Side-chain preferences of a minibinder against a glyoxalase-like protein

A binder at this site has to cover aliphatic and aromatic side chains spread across β-strands and loops while accommodating the polar groups among them. The target is a bacterial glyoxalase-like domain-containing protein, and the binder is a helical miniprotein of 82 residues. Every structure and binding outcome described here is computed, not measured.

Target sequence: MANAVTQFQILSKDPERTAKFYSHLFWSIDSNNALGYRQIRTGSKDGIQGGIWPAPPQAPNFVQLFVSVQNVKEAIQSAEKLGARVIIPATVLPEGDEMAVLLDPEGMSFAIWGSRQN

Starting binder: MTKKEMIEFLRLVLKVLDNVPLPAVFAPSLFYFIRDYVRKVSPRLYKFLGEFQKELFASEDPYKVIRKYLKKLDKIEKEENN

Predicted starting complex, target first:
């Protein structure tokens, strides 16, 4: 059973400058959408894709990882036994996938999700 | 999913965020999963989500923004029922 990291999301206190840096160095970044979401196109089918979001004033710059799991509720139970704390509870998405957000015991945030299309 | 069902789903999303710590920090994880689906169902609800997102990230009181947008969603629902 594999638990791939499937996405990364950069939370930046200055998302315009962050996007400019990475677009000059590595990636194409597309923000042509009503949400203003900065979608990263890495130019490779290898690896993972991501995006850039504004960080709120009280947060540092950080990166949120998304881990694929077979069953979100079971993963939550296992994580809690290991000392994790649930931040966003298991939430059913429109097509039946689920997602959740947790803190590990050291306070690092990670997201999990289960896709029916897998 | 119908527009009515999407309104109920967005209400759930806002209520979830109302009960988590630091909603502006963790909301991007939810927004990431739902954005394209909302856009496909309703341009109006997609605009609503964008406005909520923008105000939430700028706010010193994210819970006030969440509750404001719950009221706005109720208003949209009433307009859709008439």
């Amino acid at each position: 059973m594999a638990n791939a990291v499937t996405q990364f999301q950069i939370l930046s206190k200055d998302p315009e400058r962050t996007a400019k840096f990475y677009s000059h160095l590595f990636w194409s970044i597309d923000s042509n959408n009503a949400l203003g979401y900065r979608q990263i196109r890495t130019g490779s089918k290898d690896g993972i894709q991501g995006g850039i979001w504004p960080a709120p004033p009280q947060a540092p710059n950080f990166v949120q990882l998304f881990v694929s799991v077979q069953n979100v509720k079971e993963a939550i139970q296992s994580a809690e036994k290991l000392g994790a704390r649930v931040i966003i509870p298991a939430t059913v998405l429109p097509e039946g996938d689920e997602m959740a957000v947790l803190l590990d015991p050291e306070g690092m945030s990670f997201a999990i999700w289960g896709s029916r299309q897998n | 999913m119908t527009k009515k069902e999407m309104i109920e789903f967005l209400r759930l999303v806002l209520k979830v965020l109302d009960n988590v710590p630091l909603p502006a920090v963790f909301a991007p994880s939810l927004f990431y999963f739902i954005r394209d689906y909302v856009r496909k169902v309703s341009p109006r609800l997609y605009k609503f989500l964008g406005e909520f997102q923008k105000e939430l990230f700028a706010s010193e009181d994210p819970y006030k923004v969440i509750r404001k947008y719950l009221k706005k969603l109720d208003k949209i629902e009433k307009e859709e029922n008439n």

Each mutant is built from and compared with the reference, the best design up to that point. Substitutions are always in the binder, and target residues are labelled as such.

1. P28L, in helix 2, is computed to be strongly unfavorable. The proline rests against target W53, whereas the leucine mutant cannot be placed reliably on the target. Leucine may be too large here, or proline may help shape the backbone.

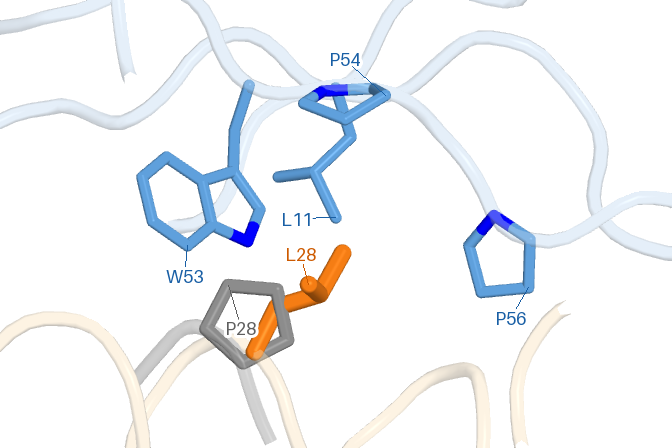
P28L beside target L11, W53, P54 and P56, with the old side chain gray, the new one orange and target residues blue. Here and below, any dashes link polar atoms that lie close in one sampled model; the description keeps to bonds found in a majority of the models.

2. F9S, in helix 1, leaves predicted affinity essentially unchanged and is not kept. Phenylalanine touches target L93 and P94, and serine reaches only the latter. Binder M6 and I34 also move against target P94, which may offset the missing ring.

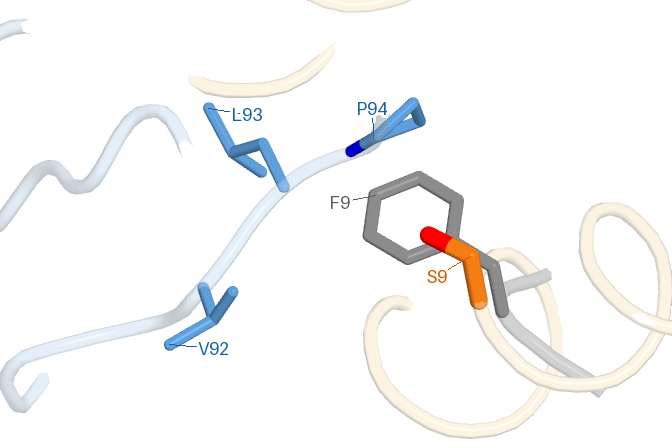
F9S with target V92, L93 and P94.

3. For L30G, in helix 2, the predicted effect is strongly negative. Leucine lies against target I88 and M99, and with glycine no dependable binding mode emerges. Glycine removes the nonpolar side chain and tends to loosen helices, so both effects may contribute.

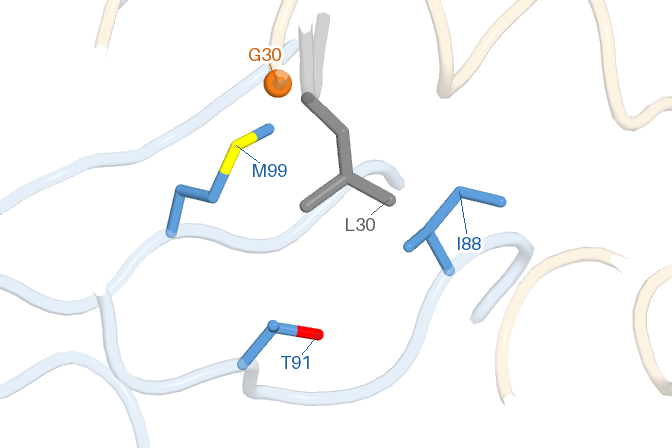
L30G with target I88, T91 and M99.

4. P21W, in the loop before helix 2, gives much lower predicted affinity. Proline touches target I87, but the mutant's placement is uncertain. A bulky indole may fit poorly here, or the loop may depend on proline's rigidity.

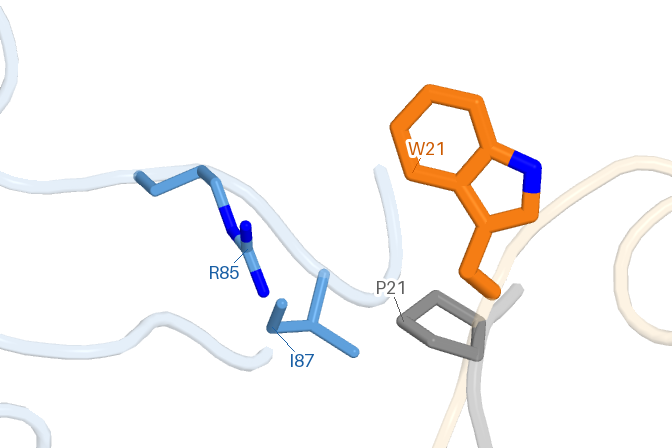
P21W, overlaid on the earlier design's pose, with target R85 and I87.

5. V20F, in the same loop, is computed to be highly unfavorable. Valine meets target I87 and I88, while phenylalanine yields no trustworthy complex. The loop plausibly runs too close to this target strand to admit an aromatic ring.

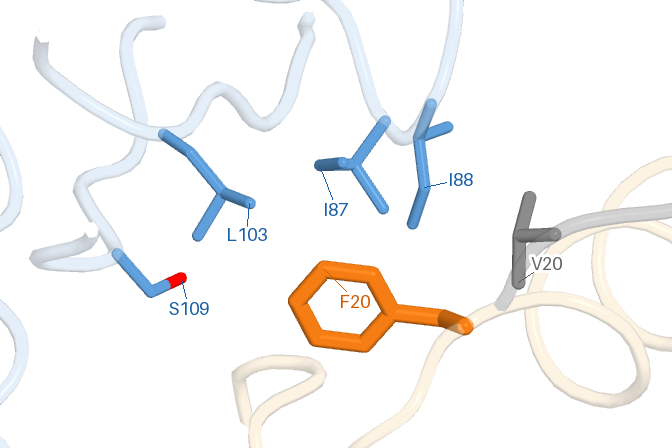
V20F with target I87, I88, L103 and S109.

6. With F26W, in helix 2, predicted affinity is higher. Tryptophan keeps phenylalanine's contacts with target I87, I88, V101 and L103 and extends to target F62 and S109. The larger ring appears to fill this mostly hydrophobic patch more completely. Nearby, binder P28 gains contact with target L11. This mutant becomes the reference.

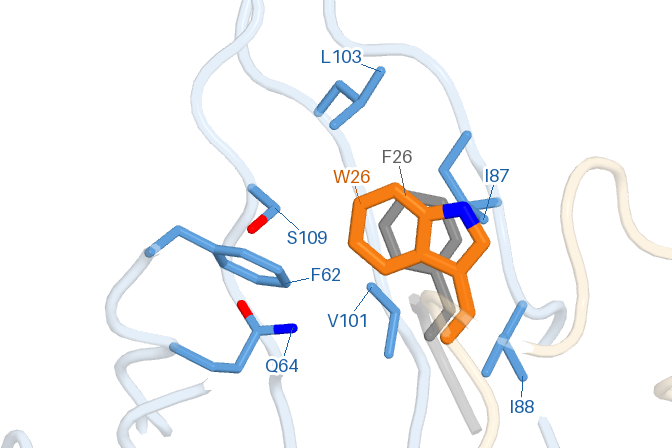
F26W among target F62, I87, I88, V101, L103 and S109.

7. V20A in the loop, with F31I and F33V in helix 2, has a negative predicted effect. Alanine only grazes target I87 and I88, isoleucine still meets target W53, and valine at 33 keeps target F66, L93 and M99 but loses target W113. All three side chains shrink, so reduced burial is a likely cost, though it cannot be assigned to any one of them.

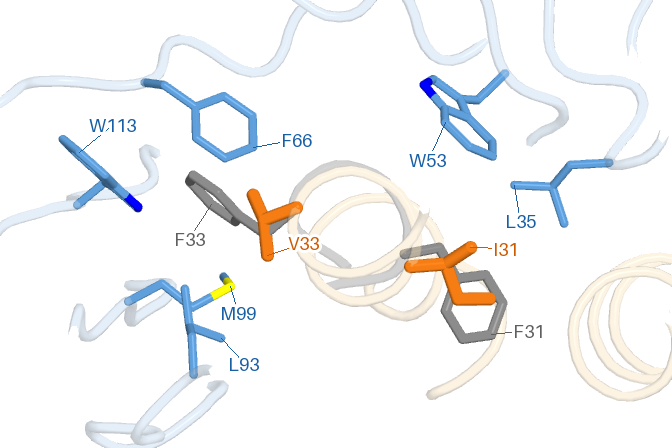
F33V and F31I with target W53, F66, L93, M99 and W113.

8. V16S, in helix 1, lowers predicted affinity. Valine leans on the ring of target P89, which serine hardly reaches. A small hydroxyl-bearing side chain is probably a poorer partner for that nonpolar surface.

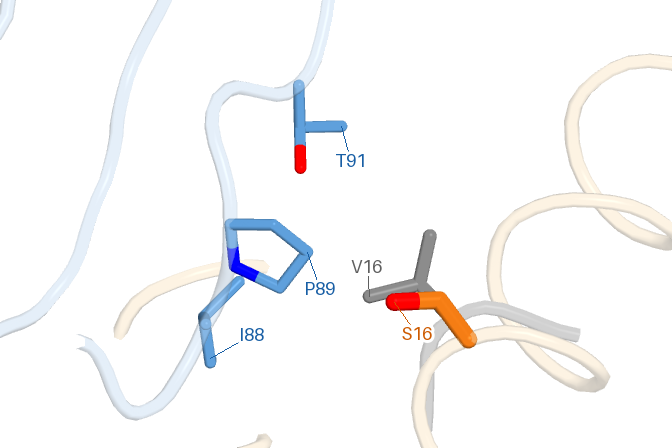
V16S with target I88, P89 and T91.

9. L30W is computed to be very unfavorable. Tryptophan retains target I88 and M99 and adds target T91, but binder V20 loses target I88, binder W26 loses target F62, and binder Y32 exchanges target F66 for target W53. The indole seems to make room for itself at its neighbors' expense. Taken with L30G, this suggests a preference for intermediate size.

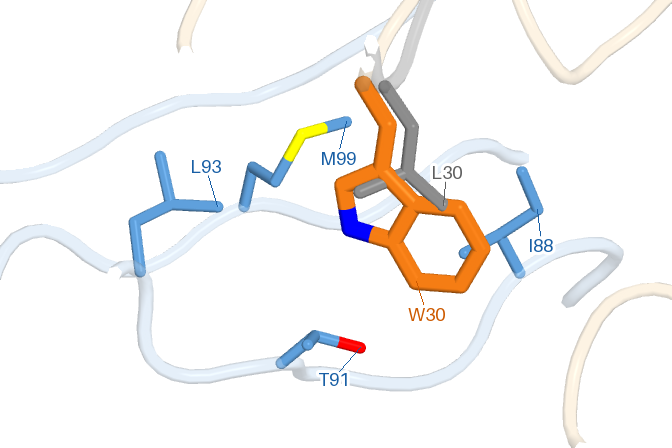
L30W with target I88, T91, L93 and M99.

10. The predicted effect of F9Q is positive. Glutamine preserves the contacts with target L93 and P94 and adds a hydrogen bond to the backbone of target V92, while binder L12 gains target T91. Its advantage may lie in combining reach with a polar tip, since phenylalanine offers only the first and serine only the second. The reference now carries F26W and F9Q.

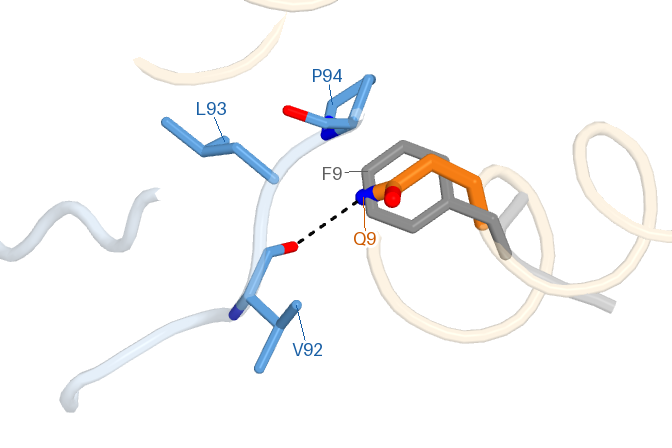
F9Q with target V92, L93 and P94.

11. Combining F31N and I34L in helix 2 with L49Q in helix 3 gives far lower predicted affinity. Asparagine largely gives up phenylalanine's contact with target W53, while positions 34 and 49 still touch target P94 and L35, respectively. The hydrogen bond from binder S29 to target Q64 also disappears. Placing amides against hydrophobic partners may be costly, but the individual effects are not separated.

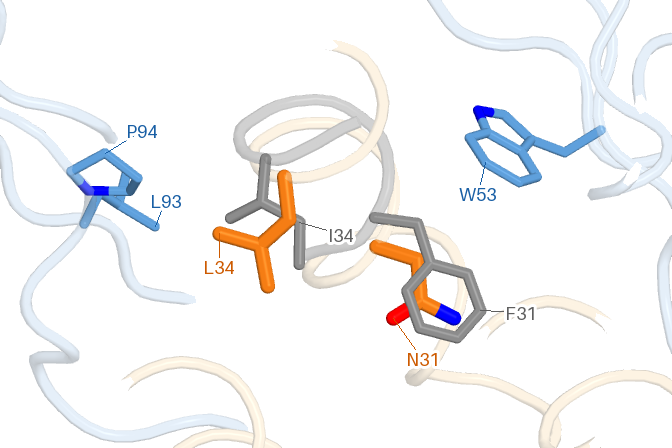
I34L and F31N with target W53, L93 and P94.

12. R35M, in helix 2, is computed to be favorable. Arginine touches target Y37, whereas methionine reaches both target Y37 and W53, and binder F31 picks up target L35. A flexible, uncharged side chain probably settles between these aromatics without the cost of stripping water from a charge. R35M joins the reference.

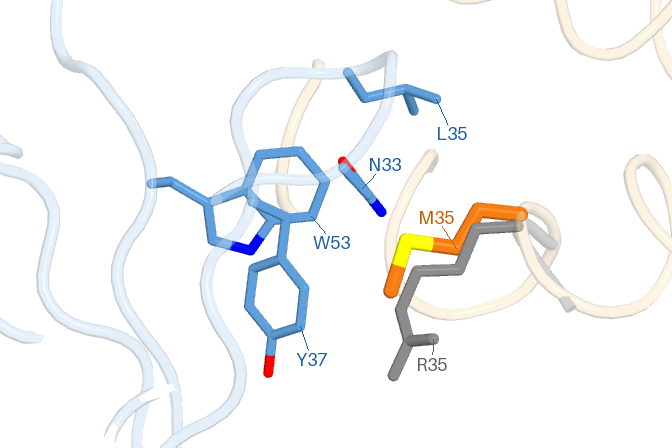
R35M with target N33, L35, Y37 and W53.

13. For F33Y, predicted affinity is lower. Both rings contact target F66, L93, M99 and W113, and binder Q53 even gains a hydrogen bond to the backbone of target L35, so the contacts do not explain the result. One possibility is a penalty for burying the hydroxyl in a hydrophobic pocket.

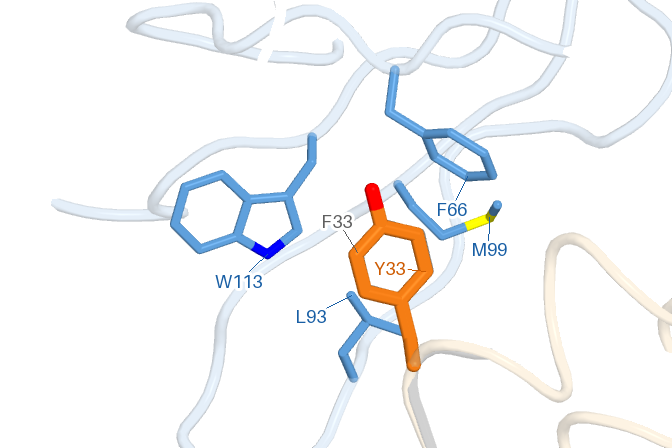
F33Y among target F66, L93, M99 and W113.

14. P28W and L30I, together with Y46E in helix 3, have a strongly negative predicted effect. In the reference, proline meets target L11 and W53, leucine meets target I88, T91 and M99, and tyrosine lies on target A34 and L35 while hydrogen-bonding to target N33. The mutant has no reliable docked arrangement. P28L makes the loss of proline a suspect, although either other substitution could contribute.

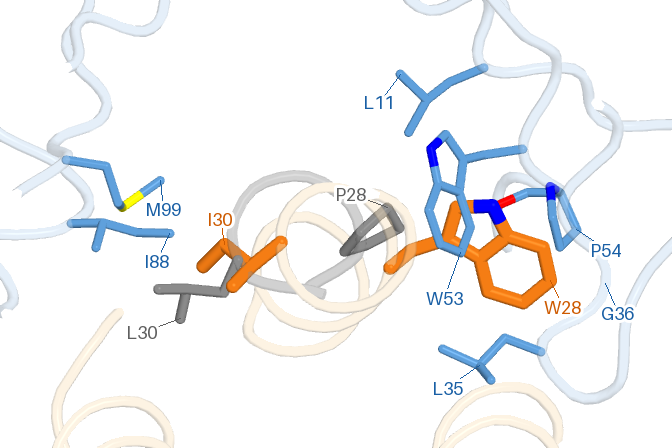
P28W and L30I, overlaid on the earlier design's pose, with target L11, W53, I88 and M99.

15. The mutant carrying Q9W, L30Y and, in helix 2, Y37R is computed to be strongly unfavorable. Tryptophan keeps a hydrogen bond to the target V92 backbone, the new tyrosine forms one with target T91, and arginine makes a salt bridge with target E95 while leaving target P94. Binder L12 and P28 lose target V92 and L11, respectively. Crowding at position 30 would agree with L30W, but is not isolated here. Added polar contacts evidently do not guarantee a better prediction.

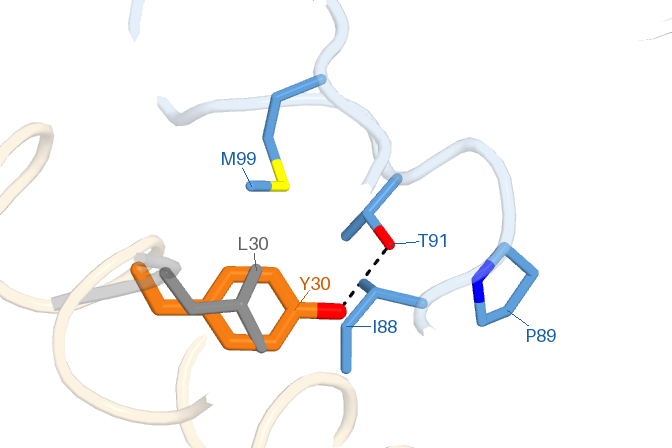
L30Y with target I88, P89, T91 and M99.

16. M35F has a roughly neutral predicted effect. Phenylalanine keeps target Y37 and W53 and adds target L35, which binder F31 gives up, while binder V25 and Y32 shift partners. Contacts seem mainly to be redistributed, suggesting that either nonpolar side chain serves. The reference keeps methionine.

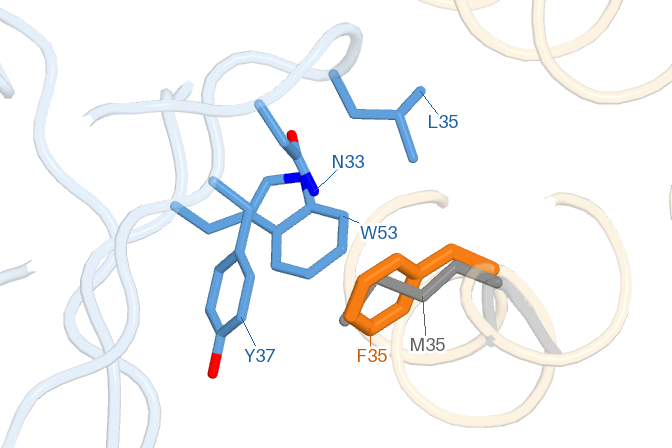
M35F with target N33, L35, Y37 and W53.

17. With V16L in helix 1 and V25W and Y32S in helix 2, predicted affinity is much lower. Leucine meets target P89 and T91 more fully than valine. Tryptophan leaves target F62 and lies along the target loop from P56 to P60. Serine hydrogen-bonds to target W53 but loses tyrosine's hydrogen bond to target Q7 and its contact with target Y37. Binder L12 and V20 also lose contacts, so the cost may be spread over several positions.

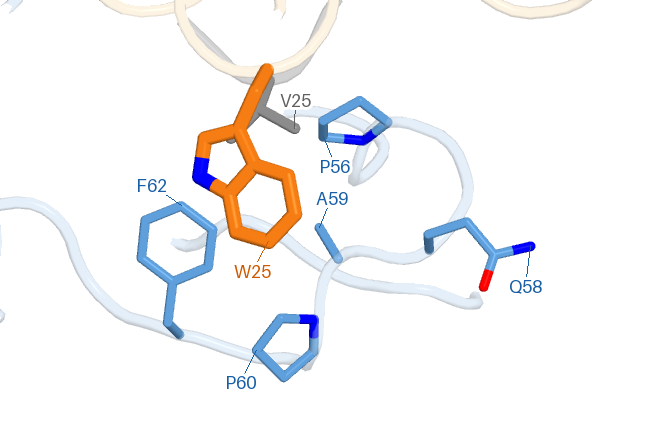
V25W with target P56, Q58, A59, P60 and F62.

18. L12M, in helix 1, is computed to be about neutral and is not carried forward. Both side chains rest on target T91 and V92, and their similar size and hydrophobicity probably make them interchangeable here.

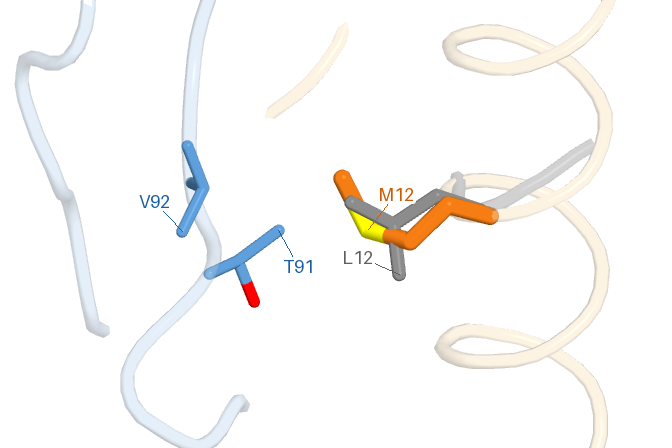
L12M with target T91 and V92.

19. L22E in the loop, with Q53A and F57N in helix 3, gives higher predicted affinity. Position 22 has no persistent target partner before or after. Alanine sits against target L35, which glutamine only brushes, and asparagine keeps target P54 while releasing target A55 and P56. Binder S29 gains target F66, and binder M35 gains target L35. Smaller helix 3 side chains may let helix 2 seat better, and glutamate may suit an exposed loop, but none can be credited alone. All three enter the reference.

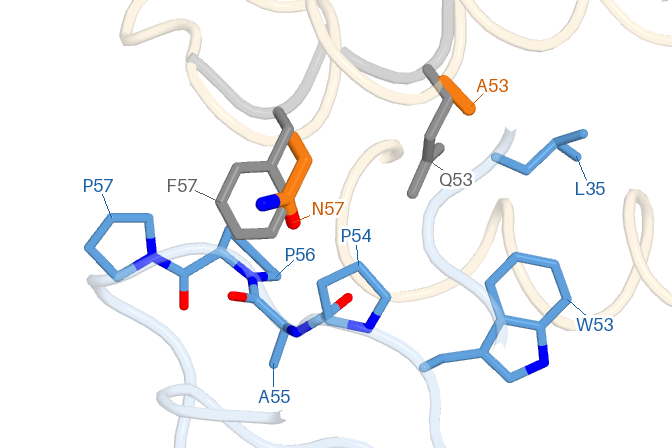
F57N and Q53A with target L35, P54, A55 and P56.

The best design overall is mutant 19, which carries F9Q, L22E, F26W, R35M, Q53A and F57N. It is computed to be far more favorable than the starting binder, and its interface is predicted with confidence.

Final binder: MTKKEMIEQLRLVLKVLDNVPEPAVWAPSLFYFIMDYVRKVSPRLYKFLGEFAKELNASEDPYKVIRKYLKKLDKIEKEENN

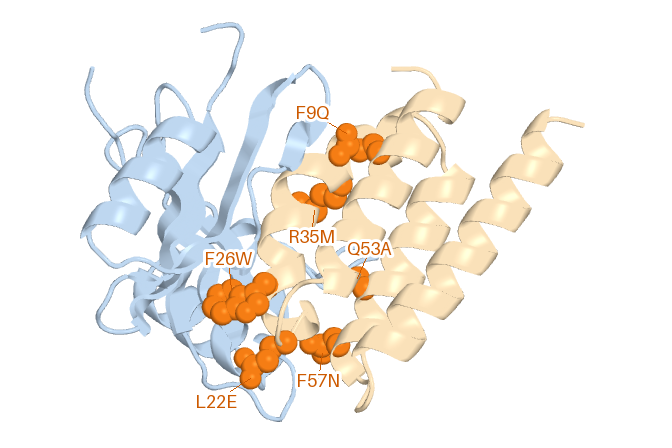
The final complex, with the target pale blue, the binder pale orange and side chains that differ from the start as orange spheres.

The predictions favor a binder whose helix 2 carries the interface with closely fitted, mostly nonpolar side chains. Position 26 prefers tryptophan to phenylalanine against the patch around target F62, I88 and L103. Position 30 does best with a medium-sized leucine against target I88 and M99, position 28 with proline beside target W53, and position 33 with phenylalanine among target F66, L93, M99 and W113. At position 35, methionine or phenylalanine suits target Y37 and W53. The best design also retains binder V25, F31 and Y32, which are changed only in combinations, and the hydrogen bond from binder S29 to target Q64.

Around this core, the predictions favor glutamine at 9 to reach the target V92 backbone, leucine or methionine at 12, valine over serine at 16, and the compact V20 and P21 in the binder loop. Binder E22, A53 and N57 are supported only as a set. The predictions argue against bulky aromatics at 20, 21 and 30, glycine at 30, larger replacements for proline at 28, and a ring hydroxyl at 33. Extra bulk appears useful only where the target has room for it without displacing the surrounding interface.